Mutations in a minibinder against lasso peptide biosynthesis B2 protein

Target, bacterial lasso peptide biosynthesis B2 protein: MTRTAAVWLRRLRGLTLREVRLLAEAQVVLLACQYERWRRPVGELLGRAEPEPERRAPSREDRRIAEAVAWAVTRAARYGVFRPQCLVRSMAIQRMLRRRGITASRINVGVRRRNGEFEAHAWIELDGVVIGDSRQHVQTFTRLPDLRLVEF

Starting binder, 68 residues: SDEYYISLVENSSKETQKVIRESDSNEEIKKAIMKFVRTARTAIAKSEKAKKVAHKEYDKVNPFNDSQ

Modelled complex:
Amino acid sequence: MTRTAAVWLRRLRGLTLREVRLLAEAQVVLLACQYERWRRPVGELLGRAEPEPERRAPSREDRRIAEAVAWAVTRAARYGVFRPQCLVRSMAIQRMLRRRGITASRINVGVRRRNGEFEAHAWIELDGVVIGDSRQHVQTFTRLPDLRLVEF
Amino acid sequence: SDEYYISLVENSSKETQKVIRESDSNEEIKKAIMKFVRTARTAIAKSEKAKKVAHKEYDKVNPFNDSQ
Repeated sequence: MTRTAAVWLRRLRGLTLREVRLLAEAQVVLLACQYERWRRPVGELLGRAEPEPERRAPSREDRRIAEAVAWAVTRAARYGVFRPQCLVRSMAIQRMLRRRGITASRINVGVRRRNGEFEAHAWIELDGVVIGDSRQHVQTFTRLPDLRLVEF
Repeated sequence: SDEYYISLVENSSKETQKVIRESDSNEEIKKAIMKFVRTARTAIAKSEKAKKVAHKEYDKVNPFNDSQ
């Protein structure tokens, strides 16, 4: 009996035009990344996800942008037209950051055995800080250091 | 020959998948996956035909198994 339509209407009206545009972009980018996931081997996608060399630590503004991007992708993935996997979400965050000149991000992969179940998980870090995922959840995985199939 | 490198990758993949299924050690699983990656890189460097196989087998040993 605590459910009220007025609360939901206020939350909908709280979105700025910029937030709406960011959510729309996130949904489009998620679809594009899902398409790439279907068309390309994972090893190639992870090779493309390496940060550019010579990048400096992200500025305070870069981190603010990254928080907004991660917020948008996470919301679009949860409430959008499909439910993308962790790799696709990480790819979408990275693409949106790169479009904004933020190139220090890295997609990481980890593995764990828990209750007899093998799991693999992908997440994105910006200069070593996890974004768009739970740090506590990520920490339960053993990180694989270099999964690129092609190095040069 | 190309068949040698294709076989090398496929056998390494089978071995790695066995470790993933049977090991209780995250470190052992990590080591097995990293050994596979090194084997795949060698095969890709030596055989273009092995490249496609290596990518396919990679997906079996490092799966993001949210796909149906």

The binder's first two helices meet a target strand around Arg113. Its second helix also follows the target from Thr142 to Leu149, its third lies against target Pro41 to Glu44, and its tail reaches a largely nonpolar patch around target Val109. All structures and binding effects here are computed, with nothing measured in the laboratory. Mutations always refer to the binder.

Candidate 1 carries p.Asn26Asp, p.Val37Met and p.Phe64Leu. Originally, Asn26 hydrogen-bonds to target Arg113 and Thr142, Val37 scarcely reaches the target, and Phe64 occupies the nonpolar patch. Predicted binding is stronger, and this design becomes the incumbent. Asp26 keeps both bonds, Met37 meets target Leu147 and Leu149, and Leu64 stays in the patch. Methionine's longer nonpolar reach may help, although no mutation is isolated.

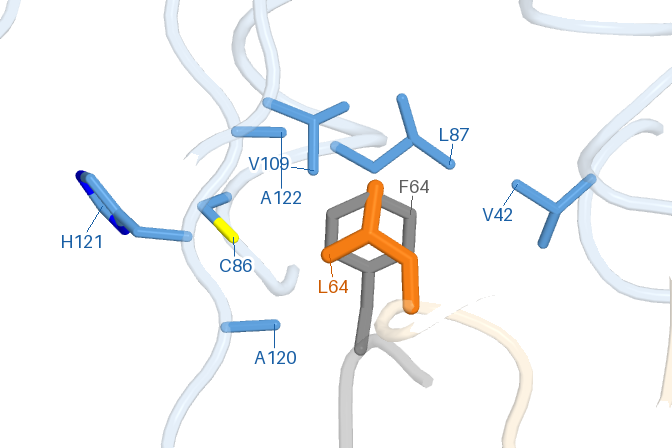
p.Phe64Leu near target Val42, Val109 and His121, with the old side chain gray, the new orange and target residues blue. Only one of the repeated predictions is pictured each time, with dashes for its possible hydrogen bonds; the description keeps to bonds found in a majority of the models.

Candidate 2 makes p.Lys30Ala and p.Lys31Ala in helix 2. Lys30 lies against target Thr142, Leu144 and Pro145, whereas Lys31 has no consistent partner. Predicted binding is much weaker. Ala30 only grazes the target, suggesting that lysine's long side chain supplies useful packing.

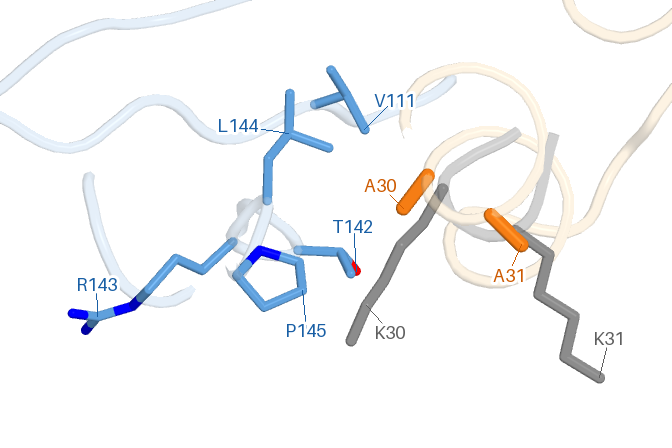
p.Lys30Ala and p.Lys31Ala with target Thr142, Leu144 and Pro145.

Candidate 3 combines p.Glu22Tyr and p.Pro63Asn. Glu22 in helix 1 brushes target Arg113, and Pro63 in the tail contacts target Val111, Phe118, Ala120 and Leu144. The pair is predicted to impair binding severely. The binder cannot be placed reliably, so new contacts are unknown. Losing proline's rigid ring may loosen the tail.

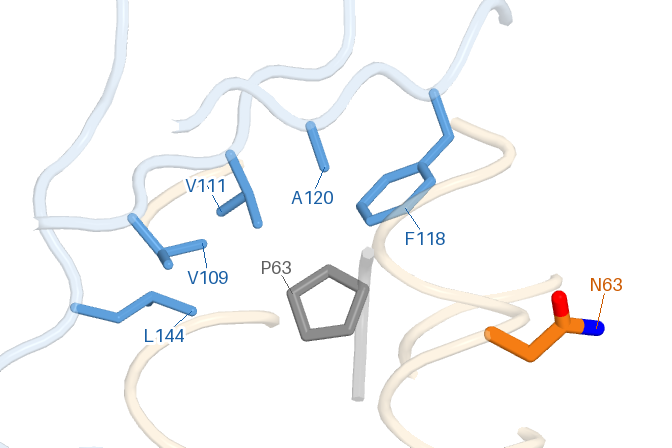
p.Pro63Asn overlaid on the incumbent's pose, near target Val111, Phe118 and Leu144.

Candidate 4 introduces p.Tyr58Leu and p.Asn62Leu. Tyr58 in helix 3 touches target Gly43 and Leu149 and bonds to the Leu147 backbone, while Asn62 touches target Val42. Predicted binding is stronger, and both mutations pass into the incumbent. Leu58 retains only Leu149, but Leu62 settles against target Val109, Leu144 and Leu147. Placing a hydrocarbon among these nonpolar residues plausibly outweighs the lost hydrogen bond.

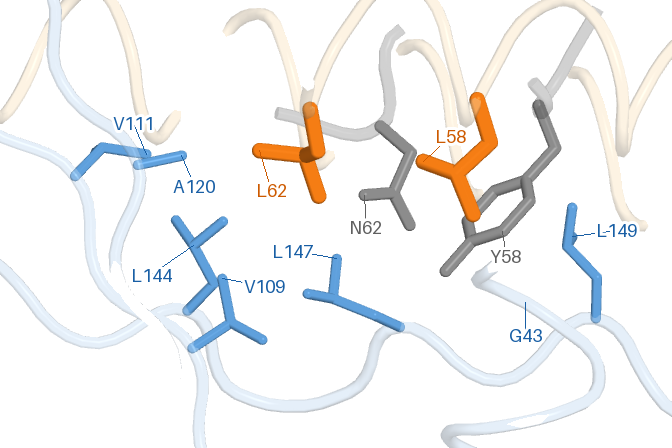
p.Tyr58Leu and p.Asn62Leu with target Val109, Leu144, Leu147 and Leu149.

Candidate 5 has p.Lys30Leu and p.Met34Leu. Lys30 rests on target Thr142 and Leu144, and Met34 on target Pro145. The changes are predicted to impair binding greatly. Leu34 keeps its partner, while Leu30 loses Thr142. Leucine may suit this partly polar edge poorly, though the modest contact changes do not fully explain the drop.

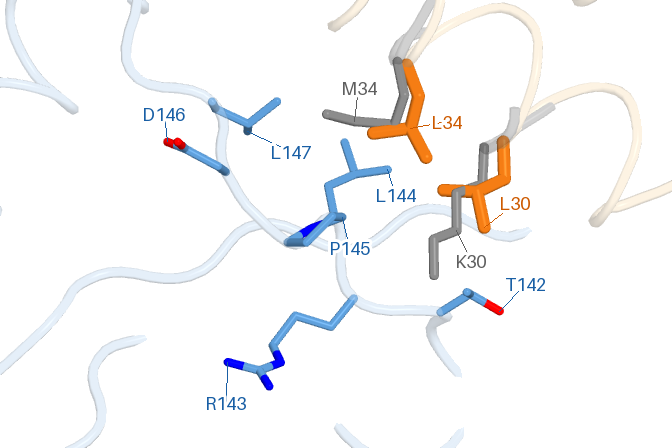
p.Lys30Leu and p.Met34Leu beside target Thr142, Leu144 and Pro145.

Candidate 6 brings p.Asp24Trp and p.Ala40Phe, at positions that just skim target Arg113 and Leu149, respectively. Predicted binding is far weaker. No dependable pose emerges, so the idea that these rings are too bulky remains conjecture.

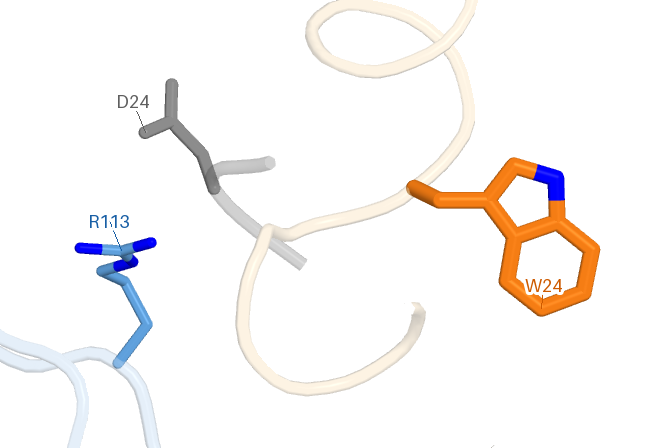
p.Asp24Trp overlaid on the incumbent's pose, beside target Arg113.

Candidate 7 pairs p.Arg41Trp with p.Asn65Val. Arg41 in helix 2 forms a salt bridge with target Asp146 and bonds to the backbones of Asp146 and Arg148. Binder Asn65 makes a backbone hydrogen bond to target Gln85. Predicted binding is weaker. Trp41 lies against target Arg48, Asp146 and Leu147, but the polar links at both positions vanish, and packing probably cannot replace them.

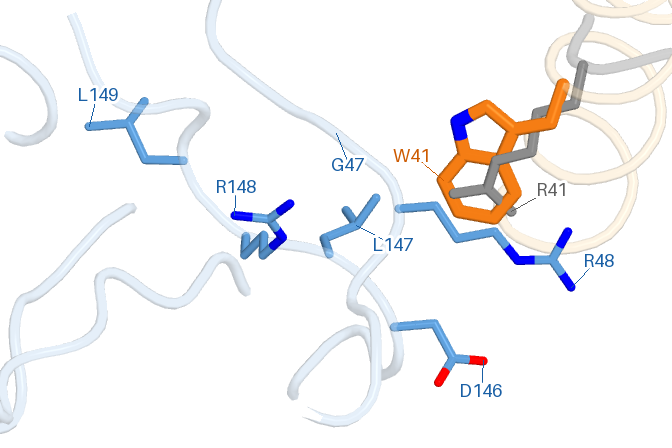
p.Arg41Trp with target Arg48, Asp146 and Arg148.

Candidate 8 contains p.Met37Trp and p.Ala40Glu. Met37 covers target Leu147 and Leu149, with Ala40 at the margin. These mutations are predicted to impair binding. Trp37 contacts target Gly43, Leu147 and Val150, Glu40 adds little, and binder Arg41 loses its bonds to the target backbone. The large ring may displace helix 2.

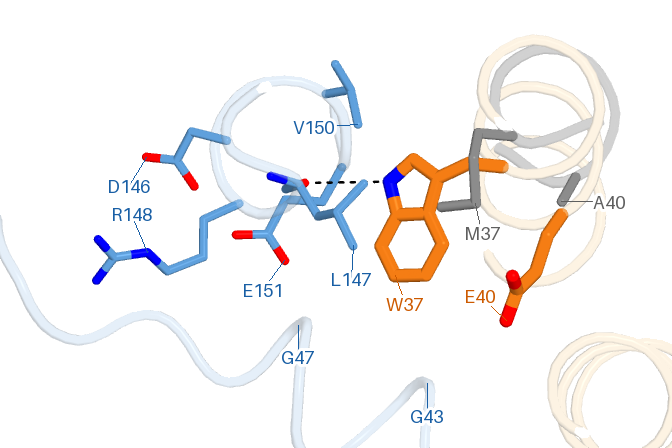
p.Met37Trp and p.Ala40Glu near target Gly43, Leu147 and Val150.

Candidate 9 replaces the same leucine-facing methionine and marginal alanine through p.Met37Pro and p.Ala40Tyr. Here predicted binding is much weaker. Pro37 keeps only target Leu149, Tyr40 finds no stable partner, and binder Arg41 again loses its bonds to the backbone. Proline likely distorts the helix.

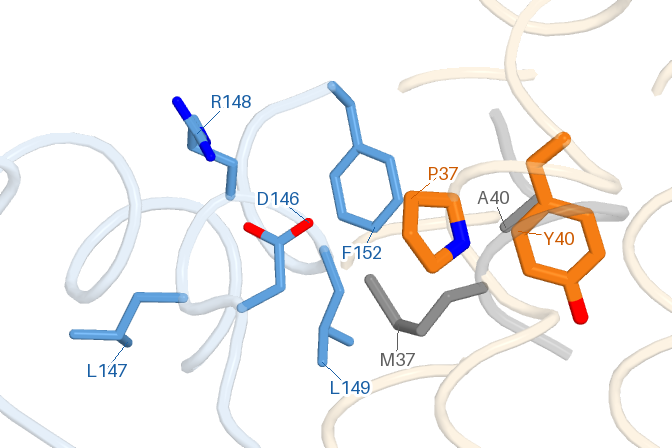
p.Met37Pro and p.Ala40Tyr with target Asp146 to Leu149.

Candidate 10 carries p.Asp24Glu, p.Leu64Phe and p.Ser67Thr. Leu64 sits among target Leu87, Val109 and Ala120 to Ala122, while the other two loop residues hardly engage. Predicted binding is essentially unchanged, and the incumbent stays. Phe64 keeps those contacts and adds target Val42, and Glu24 and Thr67 remain peripheral. The patch appears to accept either nonpolar side chain.

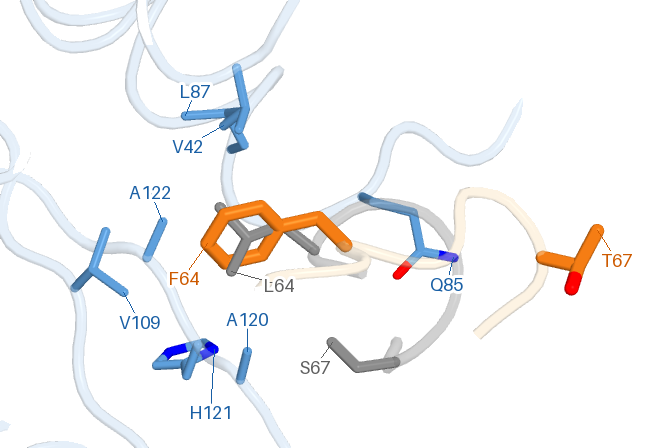
p.Leu64Phe and p.Ser67Thr near target Val42, Gln85, Leu87 and Val109.

Candidate 11 combines p.Met37Gly, p.Leu58Tyr and p.Leu62Arg. Between them, the old residues cover target Val109, Leu144, Leu147 and Leu149. The combination is predicted to impair binding sharply. Tyr58 still meets Leu149, but Gly37 and Arg62 make only glancing contact. Removing one nonpolar side chain and giving another a charge probably breaks up the hydrophobic cluster.

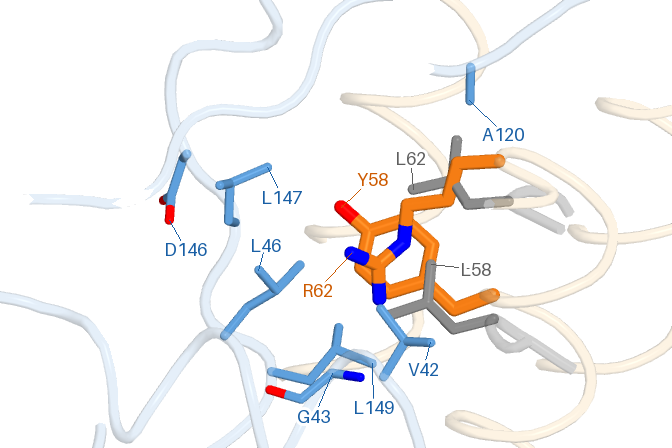
p.Leu62Arg and p.Leu58Tyr with target Val42, Leu147 and Leu149.

Candidate 12 makes p.Ile20Val, p.Arg41Met and p.Leu58Ala. Ile20 engages target Arg113 and Phe118, Arg41 holds target Asp146 and Arg148, and Leu58 touches target Leu149. Predicted binding is far weaker. Val20 preserves its contacts, but Met41 meets only target Phe152 and Ala58 loses Leu149. Lost polar bonds and lost packing may both contribute.

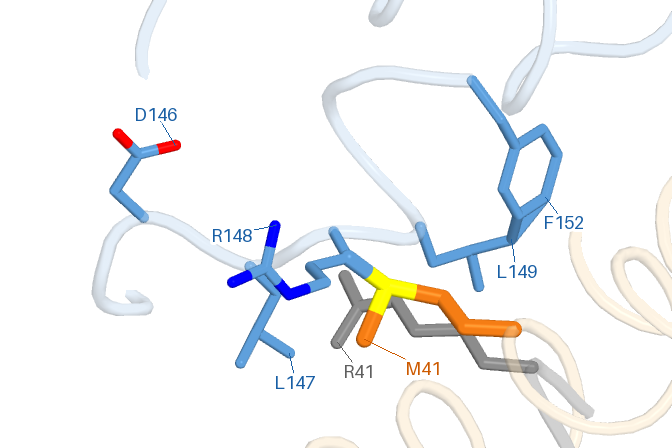
p.Arg41Met beside target Asp146, Arg148 and Phe152.

Candidate 13 introduces p.Ile20Leu, p.Asp59Arg and p.Leu64Tyr. Ile20 leans on target Phe118, and Leu64 fills the nonpolar patch. Asp59 in helix 3 pairs with target Arg37, touches Pro41 and bonds to the Val42 backbone. This set is predicted to impair binding greatly. Leu20 behaves as before, Arg59 nearly disengages, and Tyr64 retains only target Leu87 and Ala120. Repulsion from target Arg37 and a poorly accommodated tyrosine hydroxyl are plausible causes.

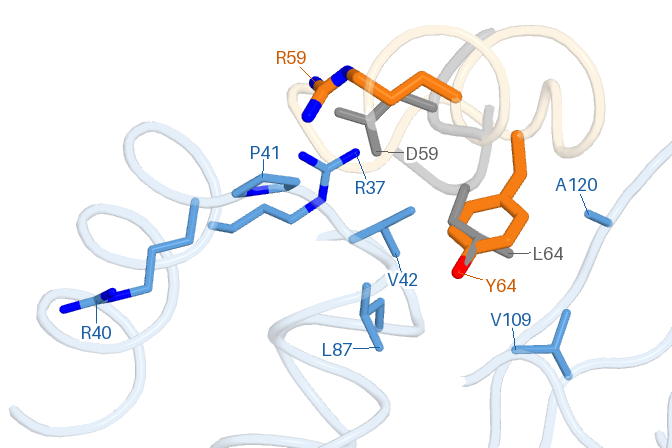
p.Leu64Tyr and p.Asp59Arg with target Arg37, Val42, Leu87 and Ala120.

Candidate 14 has p.Lys30Leu, p.His55Leu and p.Asp59Val. Lys30 contacts target Thr142 and Leu144, His55 spans target Pro41, Gly43, Glu44 and Leu149, and Asp59 links to target Arg37 and Val42. Predicted binding is much weaker. Leu30 keeps both partners, Leu55 meets target Pro41, Gly43 and Phe152, and Val59 merely rests on Val42. Valine's inability to make aspartate's polar bonds may matter, as may replacing the lysine.

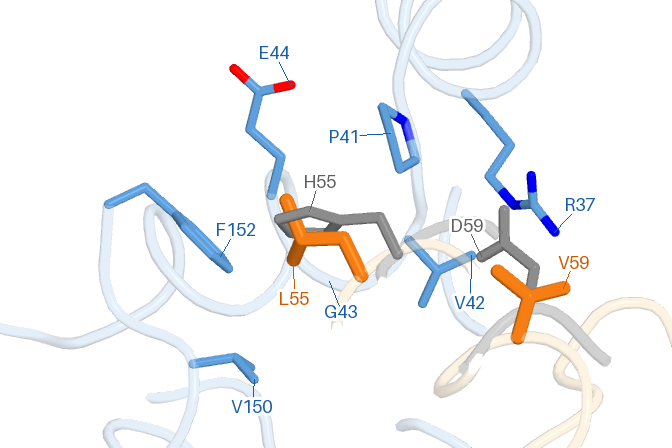
p.His55Leu and p.Asp59Val near target Arg37, Pro41, Val42 and Phe152.

Candidate 15 pairs p.Ile20Met with p.His55Leu, replacing residues that lie on target Phe118 and around target Gly43, respectively. Predicted binding holds about level, and neither mutation is kept. Met20 preserves the old contacts, while Leu55 trades target Glu44 for Val150. Both positions seem tolerant, which points toward positions 30 and 59 in the previous candidate. Binder Asp26 loses its bond to target Thr142 without evident cost.

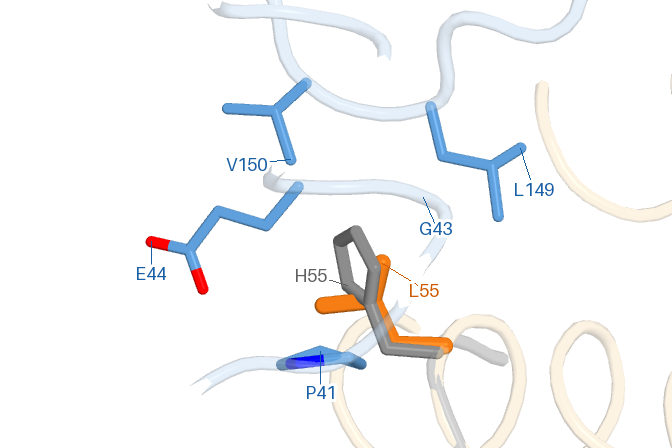
p.His55Leu with target Pro41, Glu44, Leu149 and Val150.

Candidate 16 contains p.Ala40Ser and p.Leu62Ile. Ala40 skims target Leu149, and Leu62 contacts target Val109, Leu144 and Leu147. With predicted binding about the same, the incumbent remains. Ser40 stays marginal and Ile62 keeps only Leu147, so nonpolar character at 62 may matter more than exact contacts. Binder Asp59 loses its salt bridge, suggesting that this link alone is dispensable.

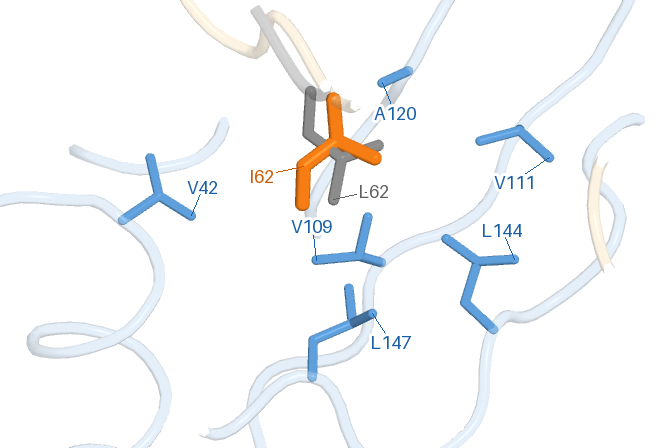
p.Leu62Ile among target Val109, Leu144 and Leu147.

Candidate 17 carries p.Ala40Val, p.Arg41Lys and p.Asp59Tyr. Ala40 is peripheral, while Arg41 and Asp59 pair with target Asp146 and Arg37, respectively, and bond to the target backbone. The trio is predicted to impair binding severely. Val40 reaches target Phe152, Lys41 hardly engages, and Tyr59 bonds to target Arg37 but no longer to the Val42 backbone. Positive charge alone may be insufficient at 41, though the effects cannot be separated.

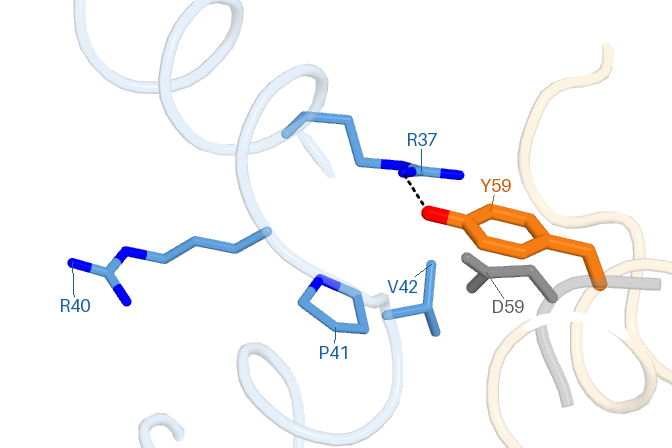
p.Asp59Tyr beside target Arg37, Pro41 and Val42.

The best design overall is candidate 4, which carries p.Asn26Asp, p.Val37Met, p.Tyr58Leu, p.Asn62Leu and p.Phe64Leu. Its predicted binding is much stronger than that of the starting binder, and its interface is modelled with confidence.

Final binder: SDEYYISLVENSSKETQKVIRESDSDEEIKKAIMKFMRTARTAIAKSEKAKKVAHKELDKVLPLNDSQ

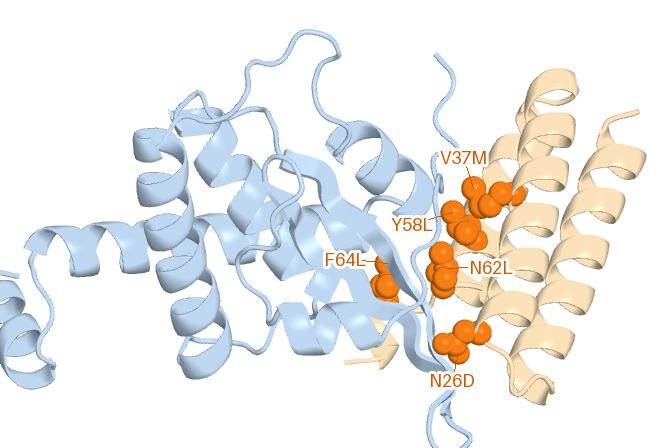
The final complex, with the target pale blue, the binder pale orange and side chains that differ from the start as orange spheres.

The predictions favor nonpolar side chains over the target's Val109, Leu144, Leu147 and Leu149: methionine at binder position 37, leucine at 58, leucine or isoleucine at 62, and leucine or phenylalanine at 64. Around these, they favor keeping binder Arg41 and Asp59, which hydrogen-bond to the target backbone, along with Lys30 and Pro63. Binder positions 20 and 55 appear more permissive. Because mutations come in groups, these individual preferences remain inferences. The predictions argue against shortening Lys30, placing proline, glycine or tryptophan at 37, adding aromatic bulk at 40, and putting arginine at 62 or tyrosine at 64.